User: How does this nanobody sit on its target, a response regulator from Betaproteobacteria?

Target: MNLLFVEDDDDKAVRISEQIHKEFQTVTLVRSKSFDSALRNLVRNSKTIDGVILDMSMPNFDNSQEPPENFAGRDLLRQTKLRKIHKPTVVVTMLDLFGTPPAQLTLLELDQQLADEFAPSYLGIVYYSSAQESWKPALTDFIKKIQNYEDTDR

Starting nanobody: DVQLVESGGGSVQAGGSLRLSCAASGKTFSSYVYGWFRQAPGKEREGVAAGNHDGRLTYYADSVKGRFTVSLDNAENTVYLQMNSLKPEDTALYYCAAALWWDLDEFKPEDVDYWGQGTQVTVSS

Modelled complex:
């Protein structure tokens, strides 16, 4: 199973990859660190990418000195929807608040918005903290859902 | 930990073929991306080819496309590089490499987590 792993934070990426390789023996990770590289991979390699692990916050380009865009993950989902690239996707984020008042979203509100707009491809959201372990079983459960996503069509 | 041991290097005439093998040890062979780098005298180490356990993800440097094929044997935990139509400029020390991930656009030395010790390939004109 080949997962596109969209993550620009190296420490988070290592910890997530360690958990995945601990729990799954046949998962390969393709890593993109920006919106542009992630979209490019999804467009060029849509036949070989089975699912997506997506951060909400990322820079637009690799090696950018600009701050990450807080809604880049949502923008990526919109771009893939427009292109009819339907890959099962889990969001993994370190943020619990998104945007600024009065349009600020909680994690739960963002999850509901993404589910409303992008179901059935959008599977859910995981809150990541290096100080907590609760993201590990949550991520594992979503990856199991990705593994079973194509079996219902075949 | 992954340990990598290359074999199959040697000398060959231009236009000939060689097959490199890389024995990988470790419980998680199928989780890693495997590939080959090469380093010619006086040059920097460059990515040659890479692949994953199901063969659906591959990378080839432009200089070897159509001549080299990377493959993985999951039953034997072995990575192969089939090198056909060899040229004198393919002369180099070839390294097996393993990585937790890569970006598909290139296979860079900075992305490699584990290296083999290398095997020499010499192509005479």
């Amino acid at each position: 199973m080949n997962l596109l792993f969209v993550e620009d934070d190296d420490d988070k990426a290592v910890r997530i990859s360690e958990q995945i390789h601990k729990e799954f023996q046949t998962v390969t990770l393709v890593r993109s660190k920006s919106f542009d590289s992630a979209l490019r991979n999804l467009v060029r390699n849509s036949k070989t990418i089975d699912g997506v692990i997506l951060d909400m916050s990322m820079p637009n380009f690799d090696n950018s000195q600009e701050p990450p865009e807080n809604f880049a993950g949502r923008d990526l989902l919109r771009q893939t929807k427009l292109r009819k690239i339907h890959k099962p996707t889990v969001v993994v984020t370190m943020l619990d608040l998104f945007g600024t008042p009065p349009a600020q979203l909680t994690l739960l509100e963002l999850d509901q918005q993404l589910a409303d707009e992008f179901a059935p491809s959008y599977l859910g959201i995981v809150y990541y903290s290096s100080a907590q372990e609760s993201w590990k079983p949550a991520l594992t459960d979503f990856i199991k859902k990705i593994q079973n996503y194509e079996d219902t069509d075949r | 930990d992954v340990q990598l041991v290359e074999s199959g290097g040697g000398s060959v005439q231009a236009g000939g073929s060689l097959r490199l093998s890389c024995a990988a040890s470790g419980k998680t062979f199928s989780s890693y991306v495997y590939g080959w780098f090469r380093q010619a005298p006086g040059k920097e180490r460059e990515g040659v080819a890479a692949g994953n356990h199901d063969g659906r993800l591959t990378y080839y440097a432009d200089s070897v496309k159509g001549r080299f094929t990377v493959s993985l044997d999951n039953a034997e935990n072995t990575v192969y590089l089939q090198m056909n139509s060899l040229k004198p400029e393919d002369t180099a020390l070839y390294y097996c490499a393993a990585a937790l991930w890569w970006d598909l656009d290139e296979f860079k030395p900075e992305d490699v987590d584990y290296w083999g010790q290398g095997t020499q390939v010499t192509v005479s004109s």

Advisor: It lies along a target strand and the neighboring helices. All structures and binding changes here are computed, not measured. Numbering is sequential along each chain, and residues are the nanobody's unless assigned to the target.

In CDR1, S31 rests against target H21 and hydrogen-bonds to the target's F24 and Q25 backbone. In CDR2, N52 and H53 bond to target T28, while R56 forms a salt bridge with target D50. In CDR3, W101 spans target helix residues A13, V14 and S17 and strand residues L29 and R31. W102 pairs backbones with target R31, and D105 forms salt bridges with target R40 and R44.

User: What does D54N do in CDR2?

Advisor: It is predicted to be damaging. Aspartate only grazes target N2, and asparagine grazes target M1 and N2. The replacement removes a negative charge, but these faint contacts don't explain the loss.

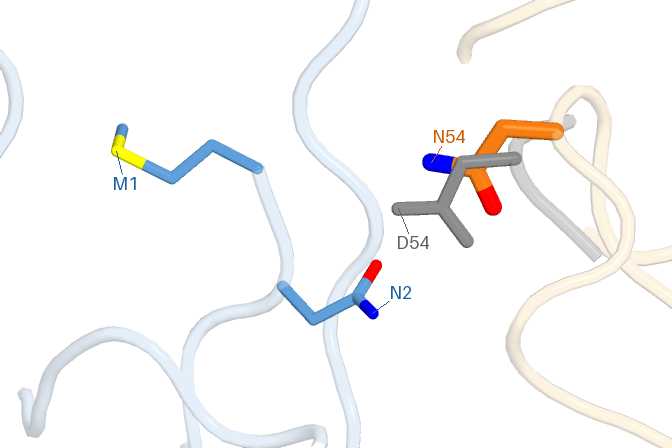
D54N near target M1 and N2, with the old side chain gray, the new one orange and target residues blue. The close-ups each come from a single predicted structure, whose polar contacts are dashed; a bond that most other predictions lack is treated as absent in the text.

User: And S31P?

Advisor: This candidate is predicted to be tolerated, with no gain. Proline stays against target H21 but, lacking a hydroxyl and a backbone NH, loses the bonds to target F24 and Q25. New contacts from R56 to target T48 and L57 to target T28 may compensate.

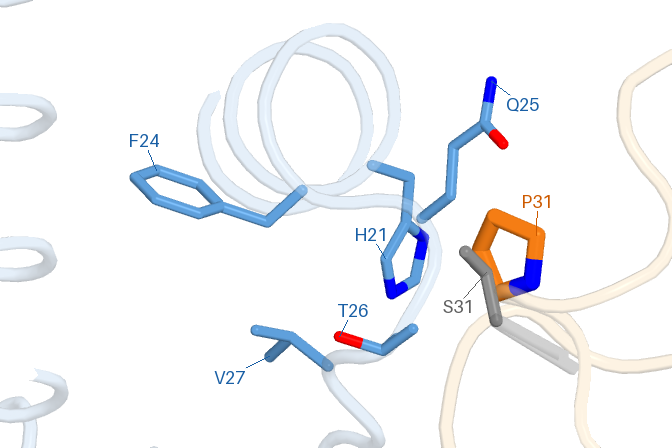
S31P with target H21, F24 and Q25.

User: What about S30H next door?

Advisor: The calculation is indifferent to it. Serine skims target Q25 and T26, whereas the larger histidine settles against target T26, to no evident benefit.

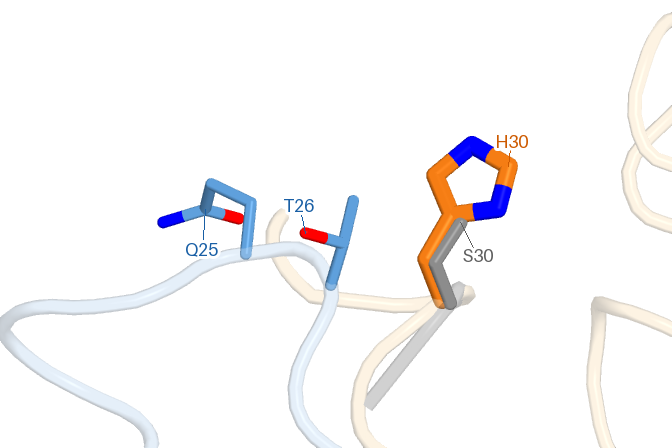
S30H with target Q25 and T26.

User: How does R56N fare?

Advisor: It is predicted to be tolerated. The salt bridge to target D50 goes, as does N52's bond to target T28. In a seemingly even trade, asparagine bonds to target N2 and touches target T48, while S30 bonds to the target's Q25 backbone.

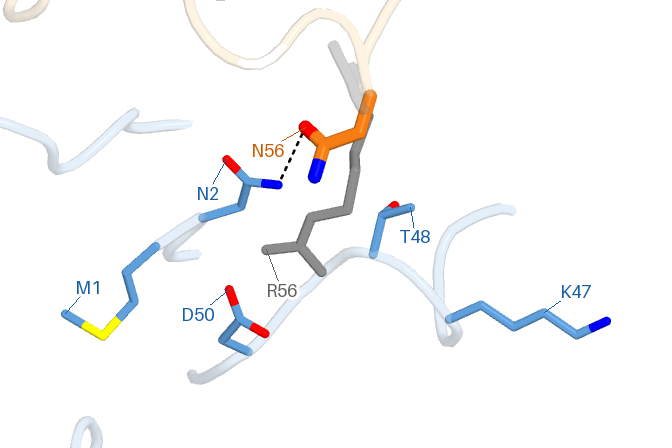
R56N with target N2, T48 and D50.

User: What happens with D54S?

Advisor: The calculation disfavors it. The shorter, neutral serine gives up the light touch on target N2 and finds no stable partner.

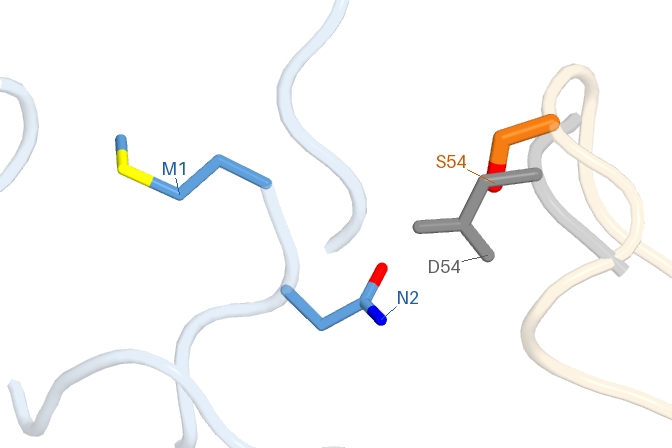
D54S with target M1 and N2.

User: And D54H?

Advisor: This is predicted to be severely damaging. Where aspartate sits at the edge of target N2, a bulky ring may fit poorly, but the candidate cannot be placed reliably, so its contacts are unknown.

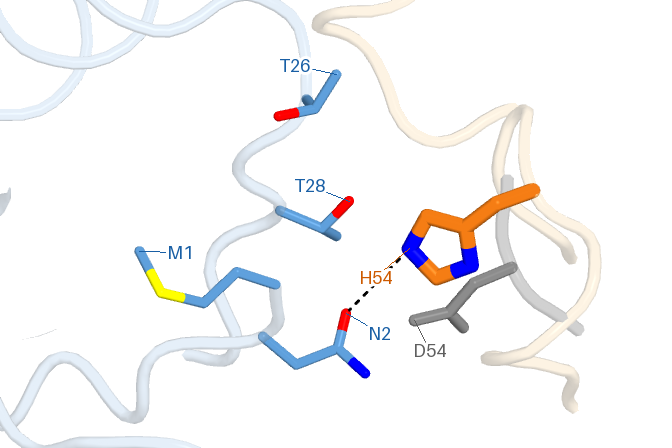
D54H with target M1, N2, T26 and T28.

User: What does D105S do in CDR3?

Advisor: It is predicted to be tolerated. Serine loses the salt bridges to target R40 and R44 and adds nothing, suggesting those pairs contribute little, as is common when water competes for charges. The starting design remains the current lead.

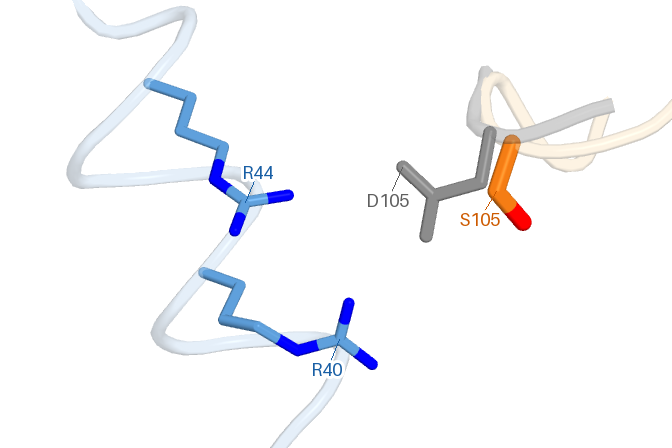
D105S with target R40 and R44.

User: How about Y34R in CDR1?

Advisor: It is strongly favored by the calculation and becomes the current lead. Neither tyrosine nor arginine keeps contact with the target. However, S30 gains hydrogen bonds to the backbone and side chain of target Q25, and S31 bonds to target H21. The effect may be indirect, through how CDR1 sits.

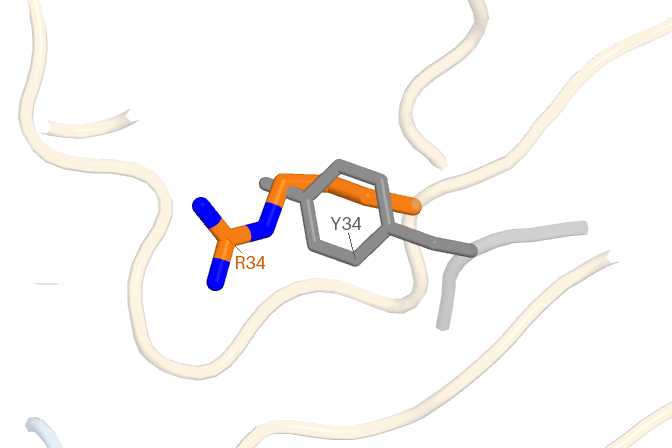
Y34R, with no target residue close enough to draw.

User: What does S30T do on that background?

Advisor: The prediction is neutral, so serine stays. Threonine keeps a hydroxyl but only brushes target Q25 instead of bonding to it, and S31 loses its bond to the target's F24 backbone.

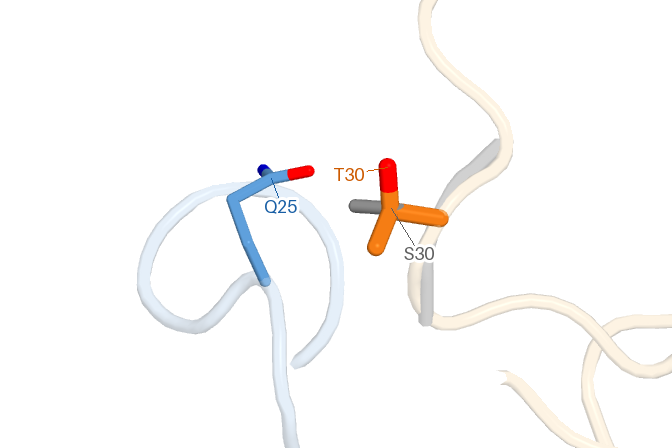
S30T with target Q25.

User: And D54K?

Advisor: This charge reversal is predicted to be damaging. Lysine loses the faint contacts with target M1 and N2. H53 also lets go of target T26, and S31 of target F24, which may outweigh L104's added contact with target N45.

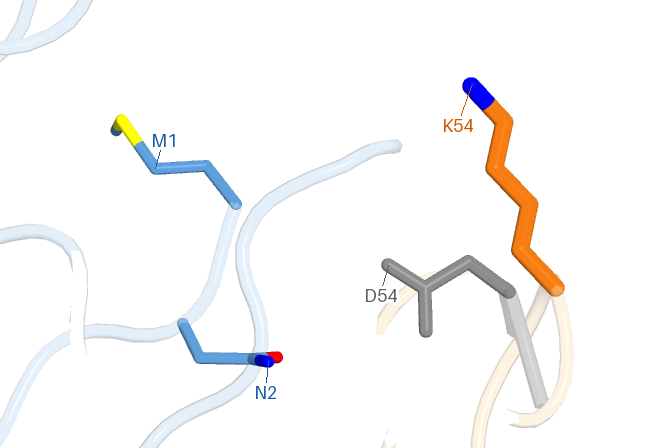
D54K with target M1 and N2.

User: What about H53S?

Advisor: It is predicted to be tolerated, without displacing the current lead. Histidine's contacts with target T26 and T28 vanish, along with S31's bond to target F24, while D54 gains a bond to target N2. The ring appears dispensable.

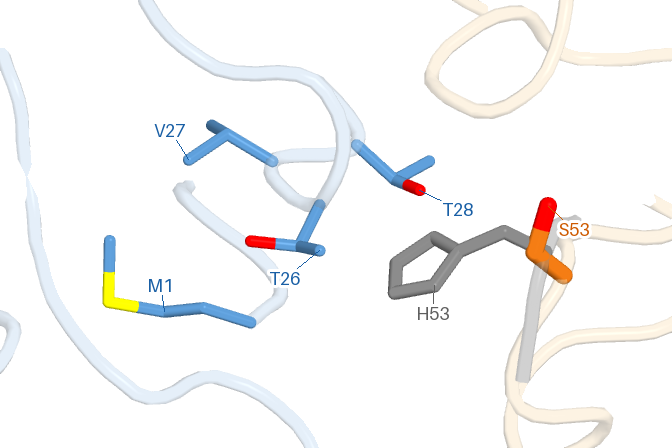
H53S with target T26 and T28.

User: How does W102L fare?

Advisor: It is predicted to be advantageous and joins Y34R in the current lead. Both residues pair their backbone with target L29 and R31, which requires no aromatic ring. Leucine may simply fit more easily, but the contacts don't explain the gain: S31 and H53 lose some of theirs, and D105 nears the like-charged target D62.

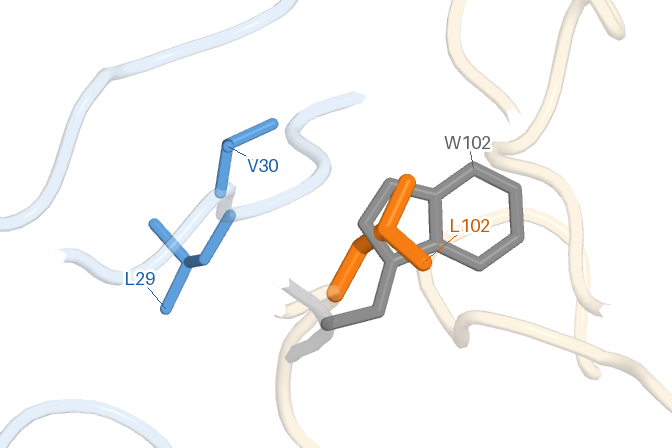
W102L with target L29 and V30.

User: What does S30T do on Y34R+W102L?

Advisor: Here the calculation favors it, and it is carried forward. Threonine again trades bonding to the target's Q25 backbone for a glancing touch. This time H53 regains its hold on target T26, and L100 leans on target H21. Those shifts may explain why the same replacement fares differently on this background.

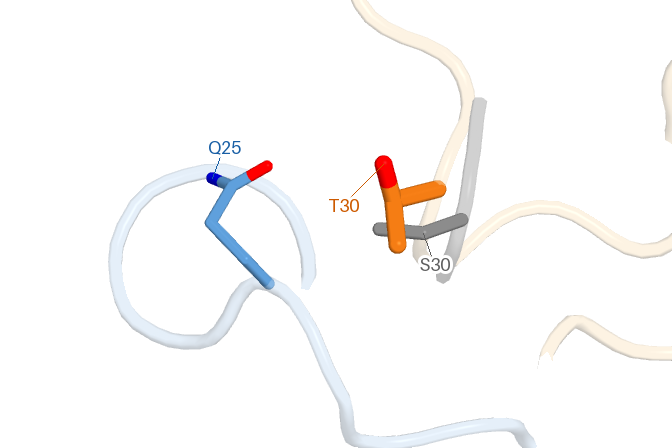
S30T beside target Q25.

User: And D54S on this lead?

Advisor: It is now predicted to be tolerated, though it isn't adopted. Serine loses the marginal contacts with target M1 and N2, Y32 leaves target H21, R56 stops resting on target T48, and D103 nears the like-charged target D62. N52 gains a bond to target T28, possibly offsetting these changes.

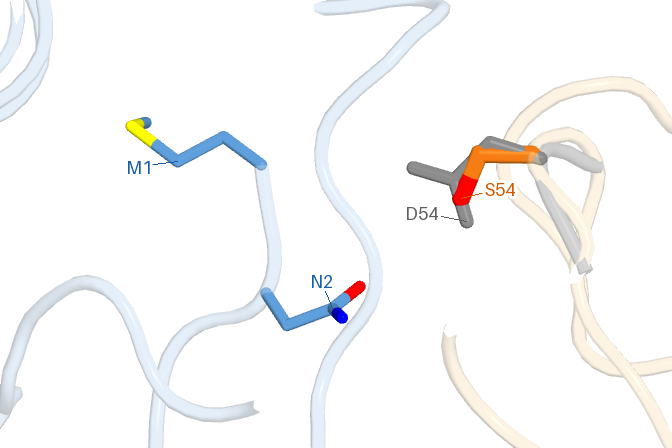
D54S beside target M1 and N2.

User: What comes of S31N?

Advisor: Predicted binding is essentially unchanged, so serine stays. Asparagine preserves the packing against target H21 and Q25 and the backbone pairing with the latter. Its extra bonds to the target's H21 and F24 backbone bring no clear benefit.

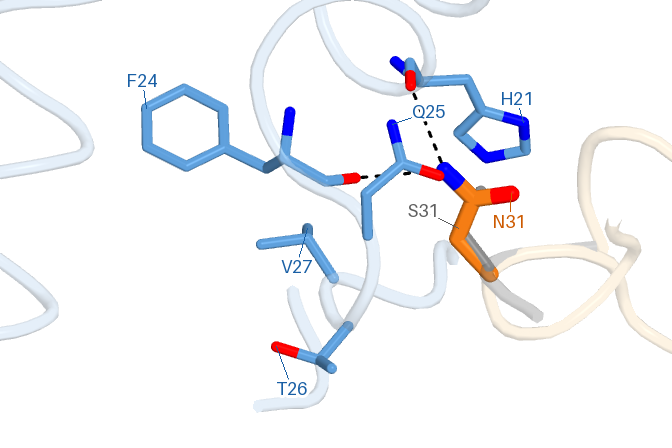
S31N with target H21, F24 and Q25.

User: What about W101P?

Advisor: The calculation strongly disfavors it. Proline still touches target L29 and R31 but cannot reach target A13, V14 and S17, probably leaving the space between helix and strand underfilled. Farther away, S31's backbone pairing with target Q25 and L100's bond to target H21 also go.

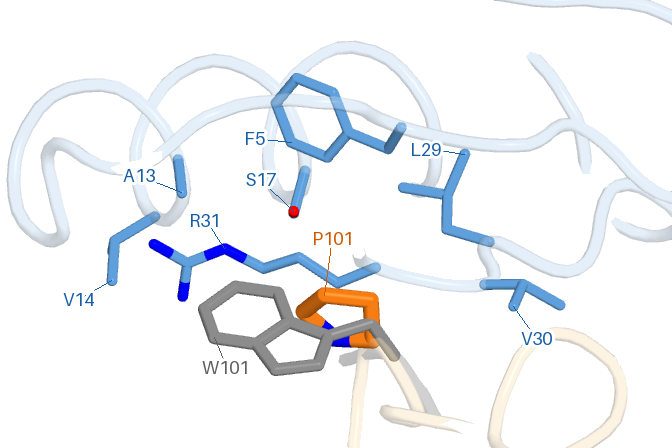
W101P with target A13, V14, S17, L29 and R31.

User: And S31V?

Advisor: It is predicted to be damaging. Valine lies against target H21 and Q25 without serine's hydrogen bonds, and Y32 and L100 lose contacts with target H21. Since proline is tolerated on the starting design, lost polarity alone is an incomplete explanation; valine's branching or the changed background may matter.

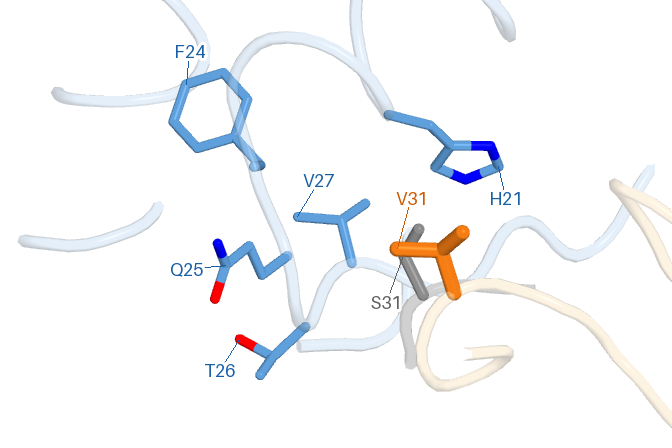
S31V with target H21, F24 and Q25.

User: What does N52M do?

Advisor: This replacement is predicted to be tolerated, leaving the current lead in place. Methionine exchanges a hydrogen bond to target N2 for broader packing across target N2, T28, L29 and V30. Other residues both gain and lose contacts, apparently evening out.

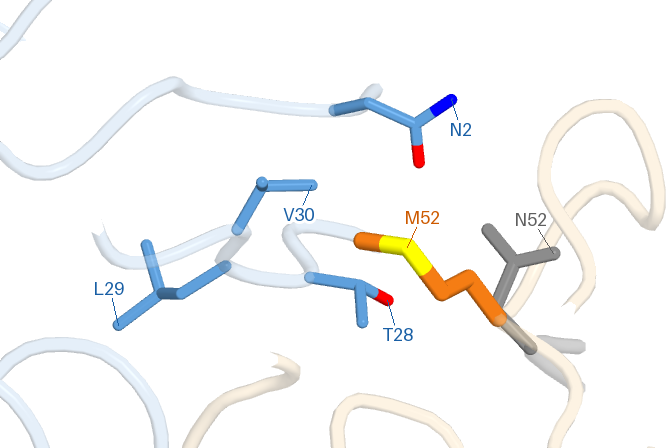
N52M with target N2, T28, L29 and V30.

User: Where does that leave the design?

Advisor: The best candidate is S30T+Y34R+W102L, strongly favored over the start by the calculation, with a confidently predicted interface.

Final nanobody: DVQLVESGGGSVQAGGSLRLSCAASGKTFTSYVRGWFRQAPGKEREGVAAGNHDGRLTYYADSVKGRFTVSLDNAENTVYLQMNSLKPEDTALYYCAAALWLDLDEFKPEDVDYWGQGTQVTVSS

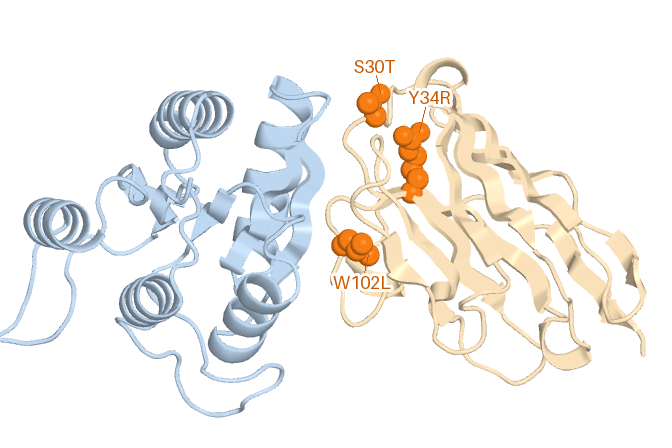
The final complex, with the target pale blue, the nanobody pale orange and the S30T+Y34R+W102L side chains as orange spheres.

User: What does this target want from a binder?

Advisor: The predictions favor a large aromatic side chain at 101, reaching between the target's helix and strand, and backbone pairing from 102 to target L29 and R31, with leucine preferred to tryptophan. In CDR1, they favor arginine at 34, apparently acting indirectly, and threonine at 30 once R34 and L102 are both present. A small polar residue at 31, serine or asparagine, suits target H21 and Q25.

Positions 52, 53, 56 and 105 each accept the replacement tried, even at the cost of hydrogen bonds or salt bridges. Aspartate is the safest choice at 54 despite its scant contact, with serine tolerated only on the final background. The predictions argue against asparagine, lysine and especially histidine there, against valine at 31, and strongly against proline at 101.